User: How can a small protein grip a site where greasy side chains lie among acids and bases? It has to cover the hydrophobic surface while leaving the charges with either water or a partner. The target is a biliverdin-producing heme oxygenase from Fibrella, and the starting design is a 63-residue minibinder.

Target sequence: MIATDIGIMPRLKQETASHHSYTEQLLYTDKLMAATLSLAEYTQLLQVQAVFHSSLEQAIEKQASFFTGFDWQTRQKTGWLLADLQQLNQPRSIPDSTLFANWTGYQLLGALYVAEGSMLGGRFIAKALARTPALLHAPTRFYTGYGDQTGPYWKAFGAYLTTRATNHEDAVVQGAVQAFNSFSKISEAYSA

Starting binder: SKFKDVEFDLDKEFWQAVDDLFDALDNPEAAEEFIKKYPKYKVREPEEIREFLAYQKEEFGFQ

The predicted pose of the binder on its target:
């Protein structure tokens, strides 16, 4: 069996499925679907996202030459998260991060799979948040994400990743797995 | 899954269907409207709305 028979995007989905399921538990998915998420839990969720995305975006910027041909600047999410948190009276600074500092470009491409995949799921979360009584007036800029461009941006990312990962698929998959692990560790640090 | 052959184009109609799917949760009248409006998604009974949402959750993830 050749490892590339199914292509990199299906391989990524298959090989990160258990890690993704674990992060869904940490993201209060059951409470989101039941419309019972509290403002405190939502705020914690945004804090976790802010640490993850700002750390990744810092690393990508430091390796911008690896990402030639990909518009990572348009896809930055840190500003959205900071704006949401400010409206929740939880302003924060973004310190320099070492979370992804020693990652290769291919590992960072795997982390981008996690970050960009979150934009698809985020559209569903935005709808769940809109149904949640405690959050009727809460800001949702991060989960609104790319709005009507969500599908086109995901498809463009998939095409970019498929080309860029050629002959480096193992490193990209390893990076995606480790990015989910990093997200889980951040989330666990916020839990009691 | 009976939804495995359904294509999700991720276009404006798809995201409208996601909105309508959430309106159809625990609302049988809205569920019947969803079934009529979106036959291509193969939801046949109001009780299948949660199954279809679970399928989309598996397909696209919540993160």
């Amino acid at each position: 069996m050749i490892a590339t028979d199914i292509g990199i995007m299906p391989r990524l989905k298959q090989e990160t499925a258990s890690h993704h399921s674990y992060t869904e538990q940490l993201l209060y998915t059951d409470k989101l679907m039941a419309a019972t998420l509290s403002l405190a839990e939502y705020t914690q969720l945004l804090q976790v996202q802010a640490v993850f995305h700002s750390s990744l975006e810092q690393a990508i910027e430091k390796q911008a030459s690896f990402f030639t041909g990909f518009d990572w600047q348009t896809r930055q999410k840190t500003g959205w998260l900071l704006a949401d948190l400010q409206q929740l009276n939880q302003p924060r600074s973004i310190p320099d991060s070492t979370l992804f500092a020693n990652w290769t470009g291919y590992q960072l491409l795997g982390a981008l799979y996690v970050a960009e995949g979150s934009m698809l799921g985020g559209r569903f979360i935005a709808k769940a948040l809109a149904r949640t009584p405690a959050l009727l007036h809460a800001p949702t800029r991060f989960y609104t994400g790319y709005g009507d461009q969500t599908g086109p941006y995901w498809k463009a990312f998939g095409a970019y990743l498929t080309t860029r990962a050629t002959n480096h698929e193992d490193a990209v998959v390893q990076g995606a797995v480790q990015a989910f692990n990093s997200f889980s560790k951040i989330s666990e640090a916020y839990s009691a | 899954s009976k939804f495995k052959d359904v294509e999700f184009d991720l276009d404006k109609e798809f995201w409208q269907a996601v909105d309508d799917l959430f309106d159809a949760l625990d609302n049988p009248e809205a569920a019947e409207e969803f079934i009529k409006k979106y036959p291509k998604y193969k939801v046949r009974e109001p009780e299948e709305i949660r199954e279809f949402l679970a399928y989309q959750k598996e397909e696209f993830g919540f993160q």

Reply: The starting design meets this mostly helical site through its first helix, third helix and loops. Each candidate makes one replacement in the parent, meaning the best design so far, and is compared with it. All structures and binding changes here are computed, with nothing measured at the bench.

User: What does Phe22Pro do in the binder's first helix?

Reply: It underperforms badly in silico. Phe22 lies against the target's Met33, Phe124, Lys127, Ala128 and Arg131, whereas the proline candidate cannot be placed reliably on the target. Proline lacks the backbone NH that a helix needs, so it may distort the helix as well as remove the aromatic ring. Phe22 stays.

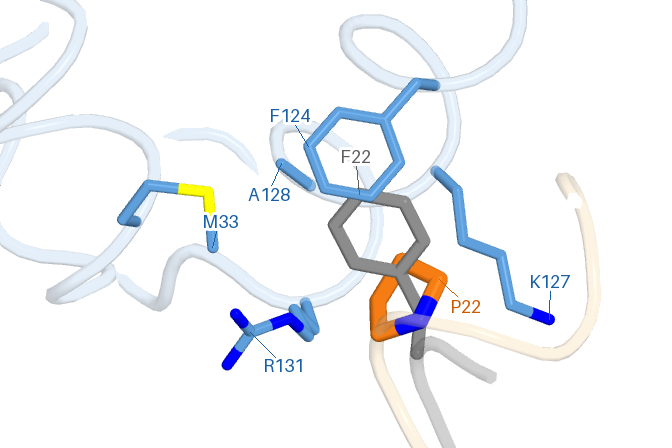
Phe22Pro, with the old side chain in gray, the new one in orange, and target residues including Met33, Phe124 and Arg131 in blue. In every panel, a dashed line is a polar contact in that particular model; some don't hold up in repeat predictions, and the text doesn't count them.

User: And Lys57Arg, in the third helix?

Reply: This replacement is computed to be strongly favorable. Lys57 forms a salt bridge with the target's Glu24 and rests against Thr29. Arginine keeps both contacts and adds a bridge to Asp30, probably because its broad guanidinium group can serve two acids at once. The binder's Phe62 also gains contacts with target Thr29 and Gly121, although its Gln63 leaves target Leu27. This candidate becomes the parent.

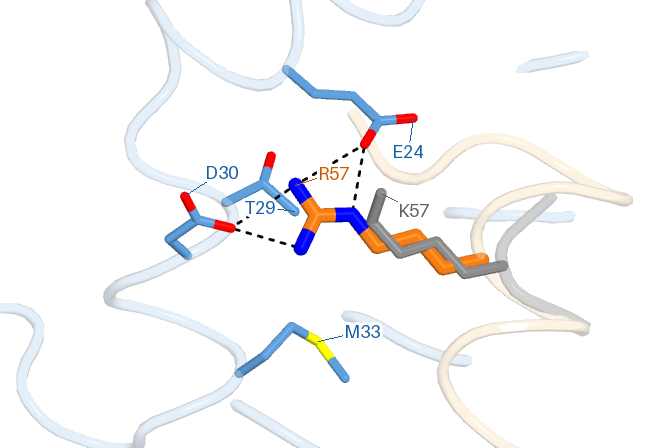
Lys57Arg beside the target's Glu24, Thr29, Asp30 and Met33.

User: How does Asp9Gln fare, in the loop before the first helix?

Reply: In silico, it underperforms the parent by a wide margin. Asp9 has a backbone hydrogen bond with the target's Lys155, while glutamine finds no lasting partner. Farther away, binder Phe14 loses target Phe124, and binder Arg57 trades Glu24 and Thr29 for Met33. Aspartate may help the loop seat the whole binder, and it is retained.

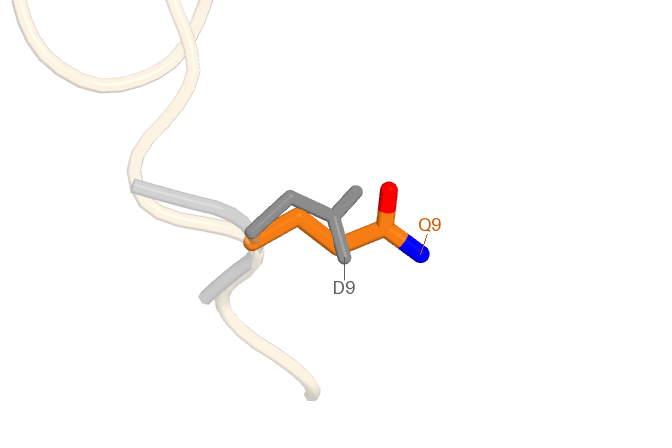
Asp9Gln, with no target residue near enough to be drawn.

User: What about Leu25Ser in the first helix?

Reply: It is computed to be highly unfavorable. Leu25 leans on the target's Arg131, which serine only grazes. Arginine has a hydrocarbon stem that leucine can cover, so lost packing is a plausible cause. The binder also loses contacts from Phe14, Arg57 and Glu59 to target Phe124, Asp30 and Lys13, respectively, suggesting a wider shift. The parent keeps leucine.

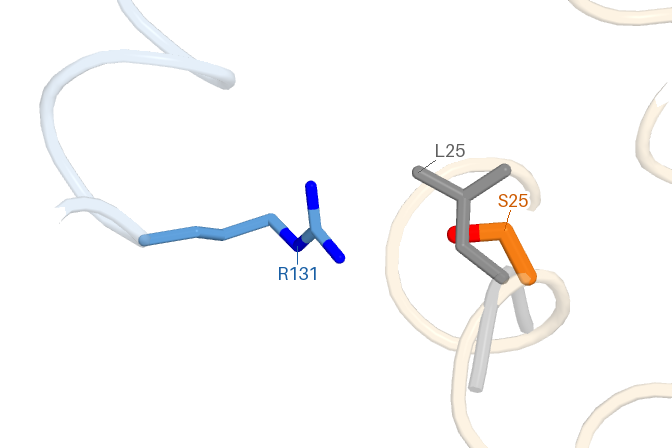
Leu25Ser next to the target's Arg131.

User: What happens with Asp19Asn, on the same helix?

Reply: The candidate underperforms in silico and is set aside. Asp19 touches the target's Lys127 and forms a salt bridge with it. Asparagine still touches that lysine, but offers a neutral hydrogen bond in place of the charge pair. The backbone hydrogen bond between binder Glu59 and target Lys13 also disappears. The contacts alone do not establish which difference matters.

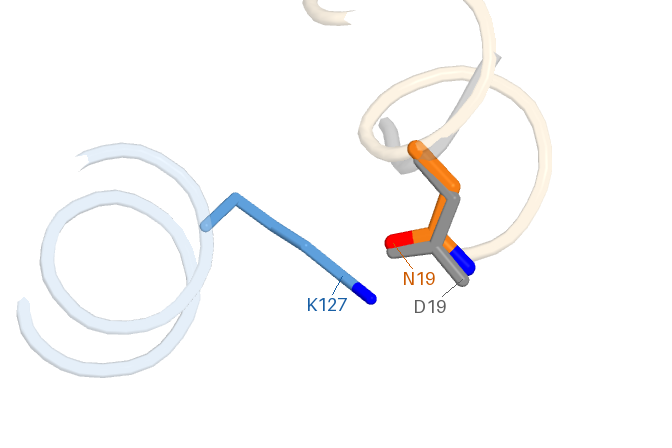
Asp19Asn beside the target's Lys127.

User: And Gln63Leu, at the binder's C-terminus?

Reply: Leucine outperforms glutamine in silico. Gln63 sits against the target's Ser118 and Phe183, with backbone hydrogen bonds to Gln49 and Tyr143. Leu63 preserves those bonds and nestles among His20, Thr23, Glu24, Leu27, Phe180 and Phe183. A pocket lined partly by leucine and aromatic rings probably suits a hydrocarbon better than an amide, which is costly to take out of water. The new parent carries Arg57 and Leu63.

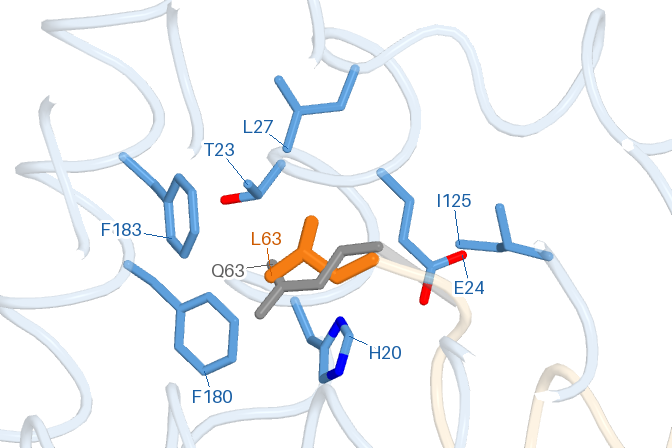
Gln63Leu among target residues including His20, Leu27, Phe180 and Phe183.

User: What does Phe22Leu do in the first helix?

Reply: It comes out about level with the parent in silico. Leucine holds on to the target's Lys127 and Arg131 but gives up Met33, Phe124 and Ala128. Around it, the binder's Trp15 and Val18 pick up Lys127 and its Asp19 picks up Arg131, while its Leu25, Asp26 and Arg50 lose their interactions with Arg131. The ring thus appears dispensable, which suggests that proline's trouble lies in its backbone or its small size. Phe22 remains.

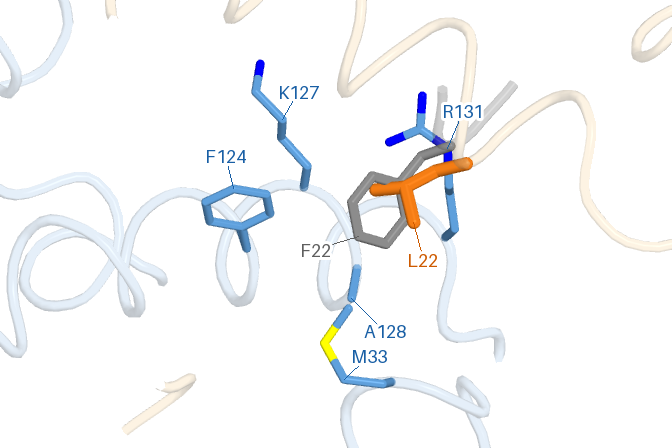
Phe22Leu with the target's Met33, Phe124, Lys127, Ala128 and Arg131.

User: How about Arg50Met in the third helix?

Reply: The computed effect is neutral. Arg50 sits near another positive charge, the target's Arg131, and methionine removes that pairing without making a persistent contact of its own. Any repulsion may be mild, perhaps because the binder's Asp26 already pairs with Arg131. The replacement is not adopted.

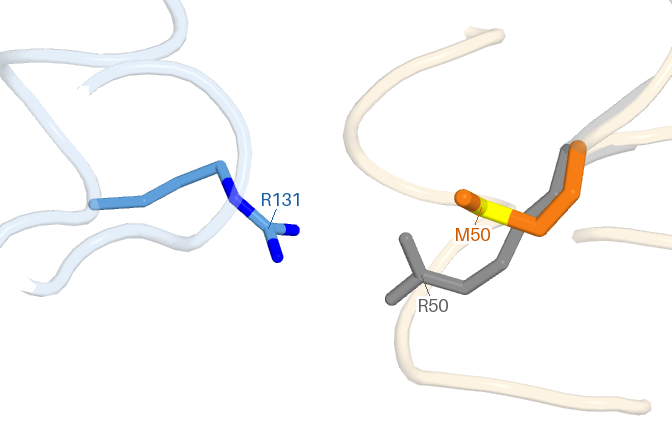
Arg50Met near the target's Arg131.

User: And Gln56Phe, farther along that helix?

Reply: This one is computed to be unfavorable, so Gln56 stays. Both side chains lie against the target's Phe124, and the contacts do not explain the difference. Putting one aromatic ring beside another does not guarantee a better fit.

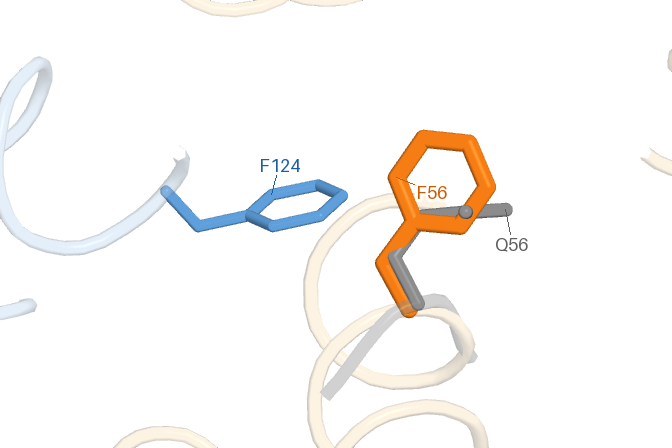
Gln56Phe beside the target's Phe124.

User: What comes of Glu59Ser, also in the third helix?

Reply: It roughly matches the parent in silico. Glu59 has both a salt bridge and a backbone hydrogen bond with the target's Lys13. Serine keeps only the hydrogen bond, while binder Leu53 gains contact with target Phe124. Either the bridge contributes little or the new packing offsets its loss. The parent is unchanged.

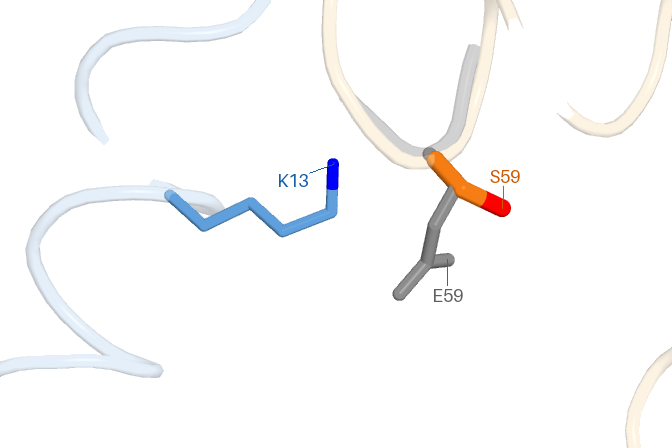
Glu59Ser with the target's Lys13.

User: How does Asp19Ser do in the first helix?

Reply: It is computed to be favorable. Serine stays against the target's Lys127 and exchanges aspartate's salt bridge for a hydrogen bond. Asparagine makes the same exchange in an earlier parent and underperforms, so removing the charge cannot explain both results. Serine's smaller size may fit better beside the lysine, though the contacts do not settle this. Ser19 joins Arg57 and Leu63 in the parent.

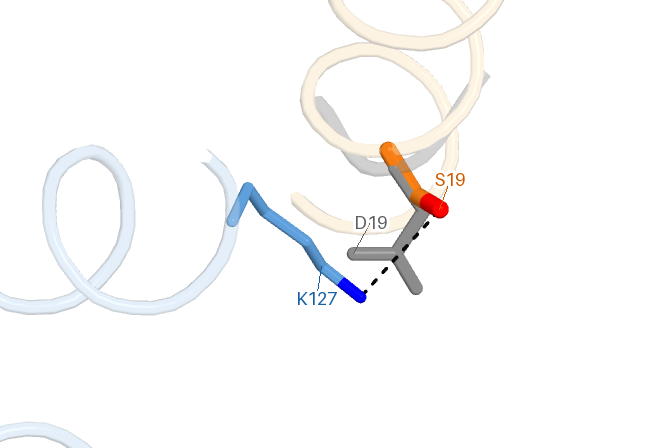
Asp19Ser beside the target's Lys127.

User: What about Lys12Gln, near the start of that helix?

Reply: Predicted binding hardly changes. Lys12 only brushes the target's Asp148, and glutamine makes no consistent contact. The opposite charges form no salt bridge in the parent, so there is probably little to lose. Lys12 is kept.

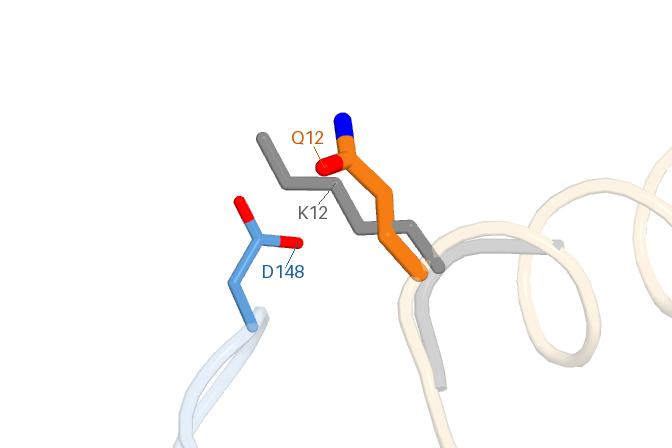
Lys12Gln near the target's Asp148.

User: And Glu59Gln in the third helix?

Reply: The candidate is on a par with the parent in silico and is not carried forward. A hydrogen bond to the target's Lys13 takes the place of the salt bridge. Together with the serine result at this position, that suggests a negative charge is optional here.

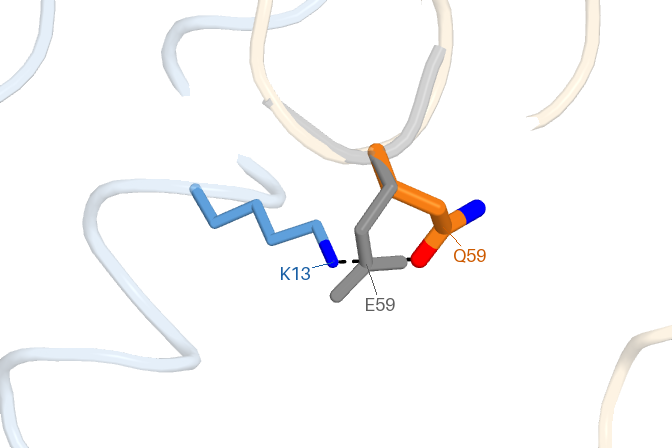
Glu59Gln with the target's Lys13.

User: What does Phe62Ala do in the C-terminal loop?

Reply: It underperforms severely in silico. Phe62 fits against the target's Met33, Gly121, Phe124 and Ile125, with backbone hydrogen bonds to Glu24 and Thr29. Alanine retains only Gly121 and Ile125, and the binder's Arg57 loses both salt bridges. New contacts from binder Arg57, Phe60 and Leu63 do not compensate. The ring probably fills a hydrophobic hollow and positions the polar contacts around it, and the parent keeps it.

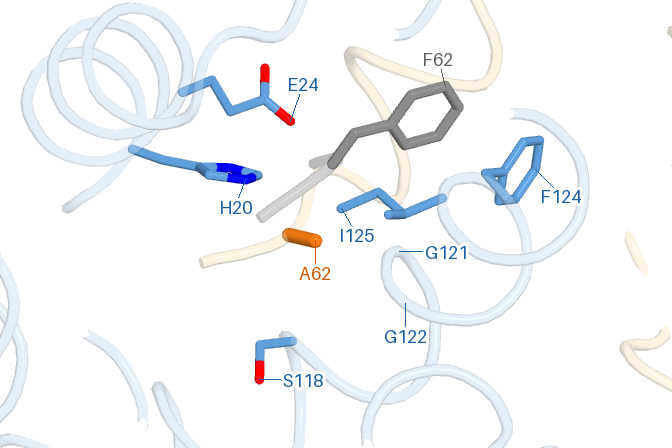
Phe62Ala among target residues including Glu24, Gly121, Phe124 and Ile125.

User: And Leu63Trp, next door?

Reply: Tryptophan is computed to be about equivalent to leucine. It shares leucine's contacts with the target's His20, Thr23, Gln49 and Phe183 and loses Glu24 and Leu27. Relative to this parent, it adds Val114, Gly117, Ser118, Phe180 and a backbone hydrogen bond with Tyr143. The pocket seems to accept either hydrophobic side chain without rewarding extra bulk, so Leu63 stays.

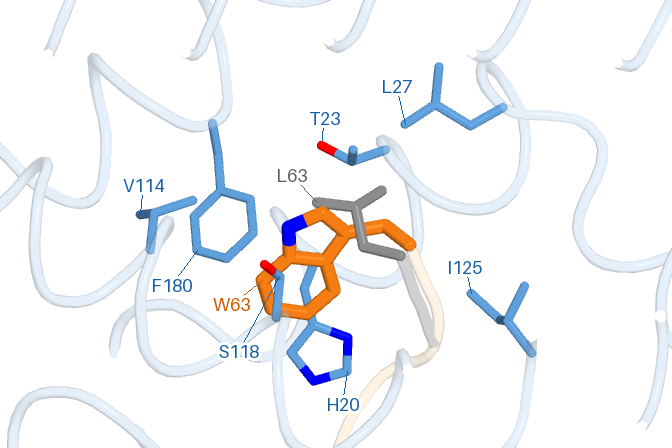
Leu63Trp among target residues including His20, Thr23, Val114 and Phe180.

User: Which design comes out best overall?

Reply: The one carrying Lys57Arg, Gln63Leu and Asp19Ser. It far outperforms the starting design in silico, and its interface is predicted with confidence.

Final binder: SKFKDVEFDLDKEFWQAVSDLFDALDNPEAAEEFIKKYPKYKVREPEEIREFLAYQREEFGFL

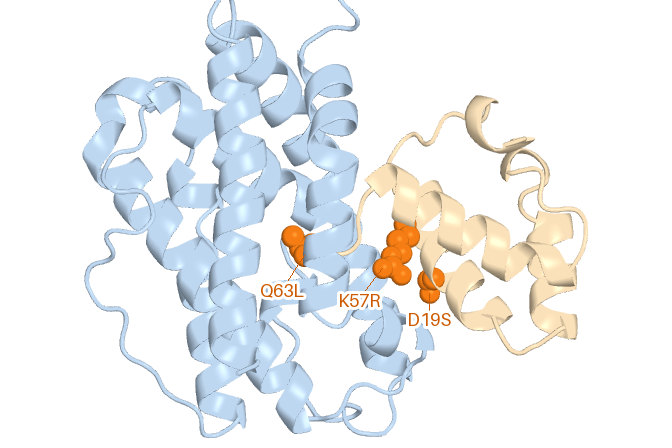
The final complex, with the target in pale blue, the binder in pale orange, and the binder's Ser19, Arg57 and Leu63 side chains as orange spheres.

User: So what does this target want from a binder?

Reply: The predictions favor a hydrophobic C-terminal anchor, with phenylalanine at binder position 62 against the target's Met33, Phe124 and Ile125, and leucine or tryptophan at 63 in the pocket by His20 and Phe183. Beside that anchor, they prefer arginine at 57, bridging the target's Glu24 and Asp30. On the first helix, they favor serine at 19, phenylalanine or leucine at 22, and leucine at 25, facing the target's Lys127 and Arg131, with aspartate at 9 in the preceding loop.

The charges at binder positions 12, 50 and 59 each appear optional. The replacements to avoid, by these predictions, are proline at 22, serine at 25, alanine at 62 and glutamine at 9, and to a lesser degree asparagine at 19 and phenylalanine at 56.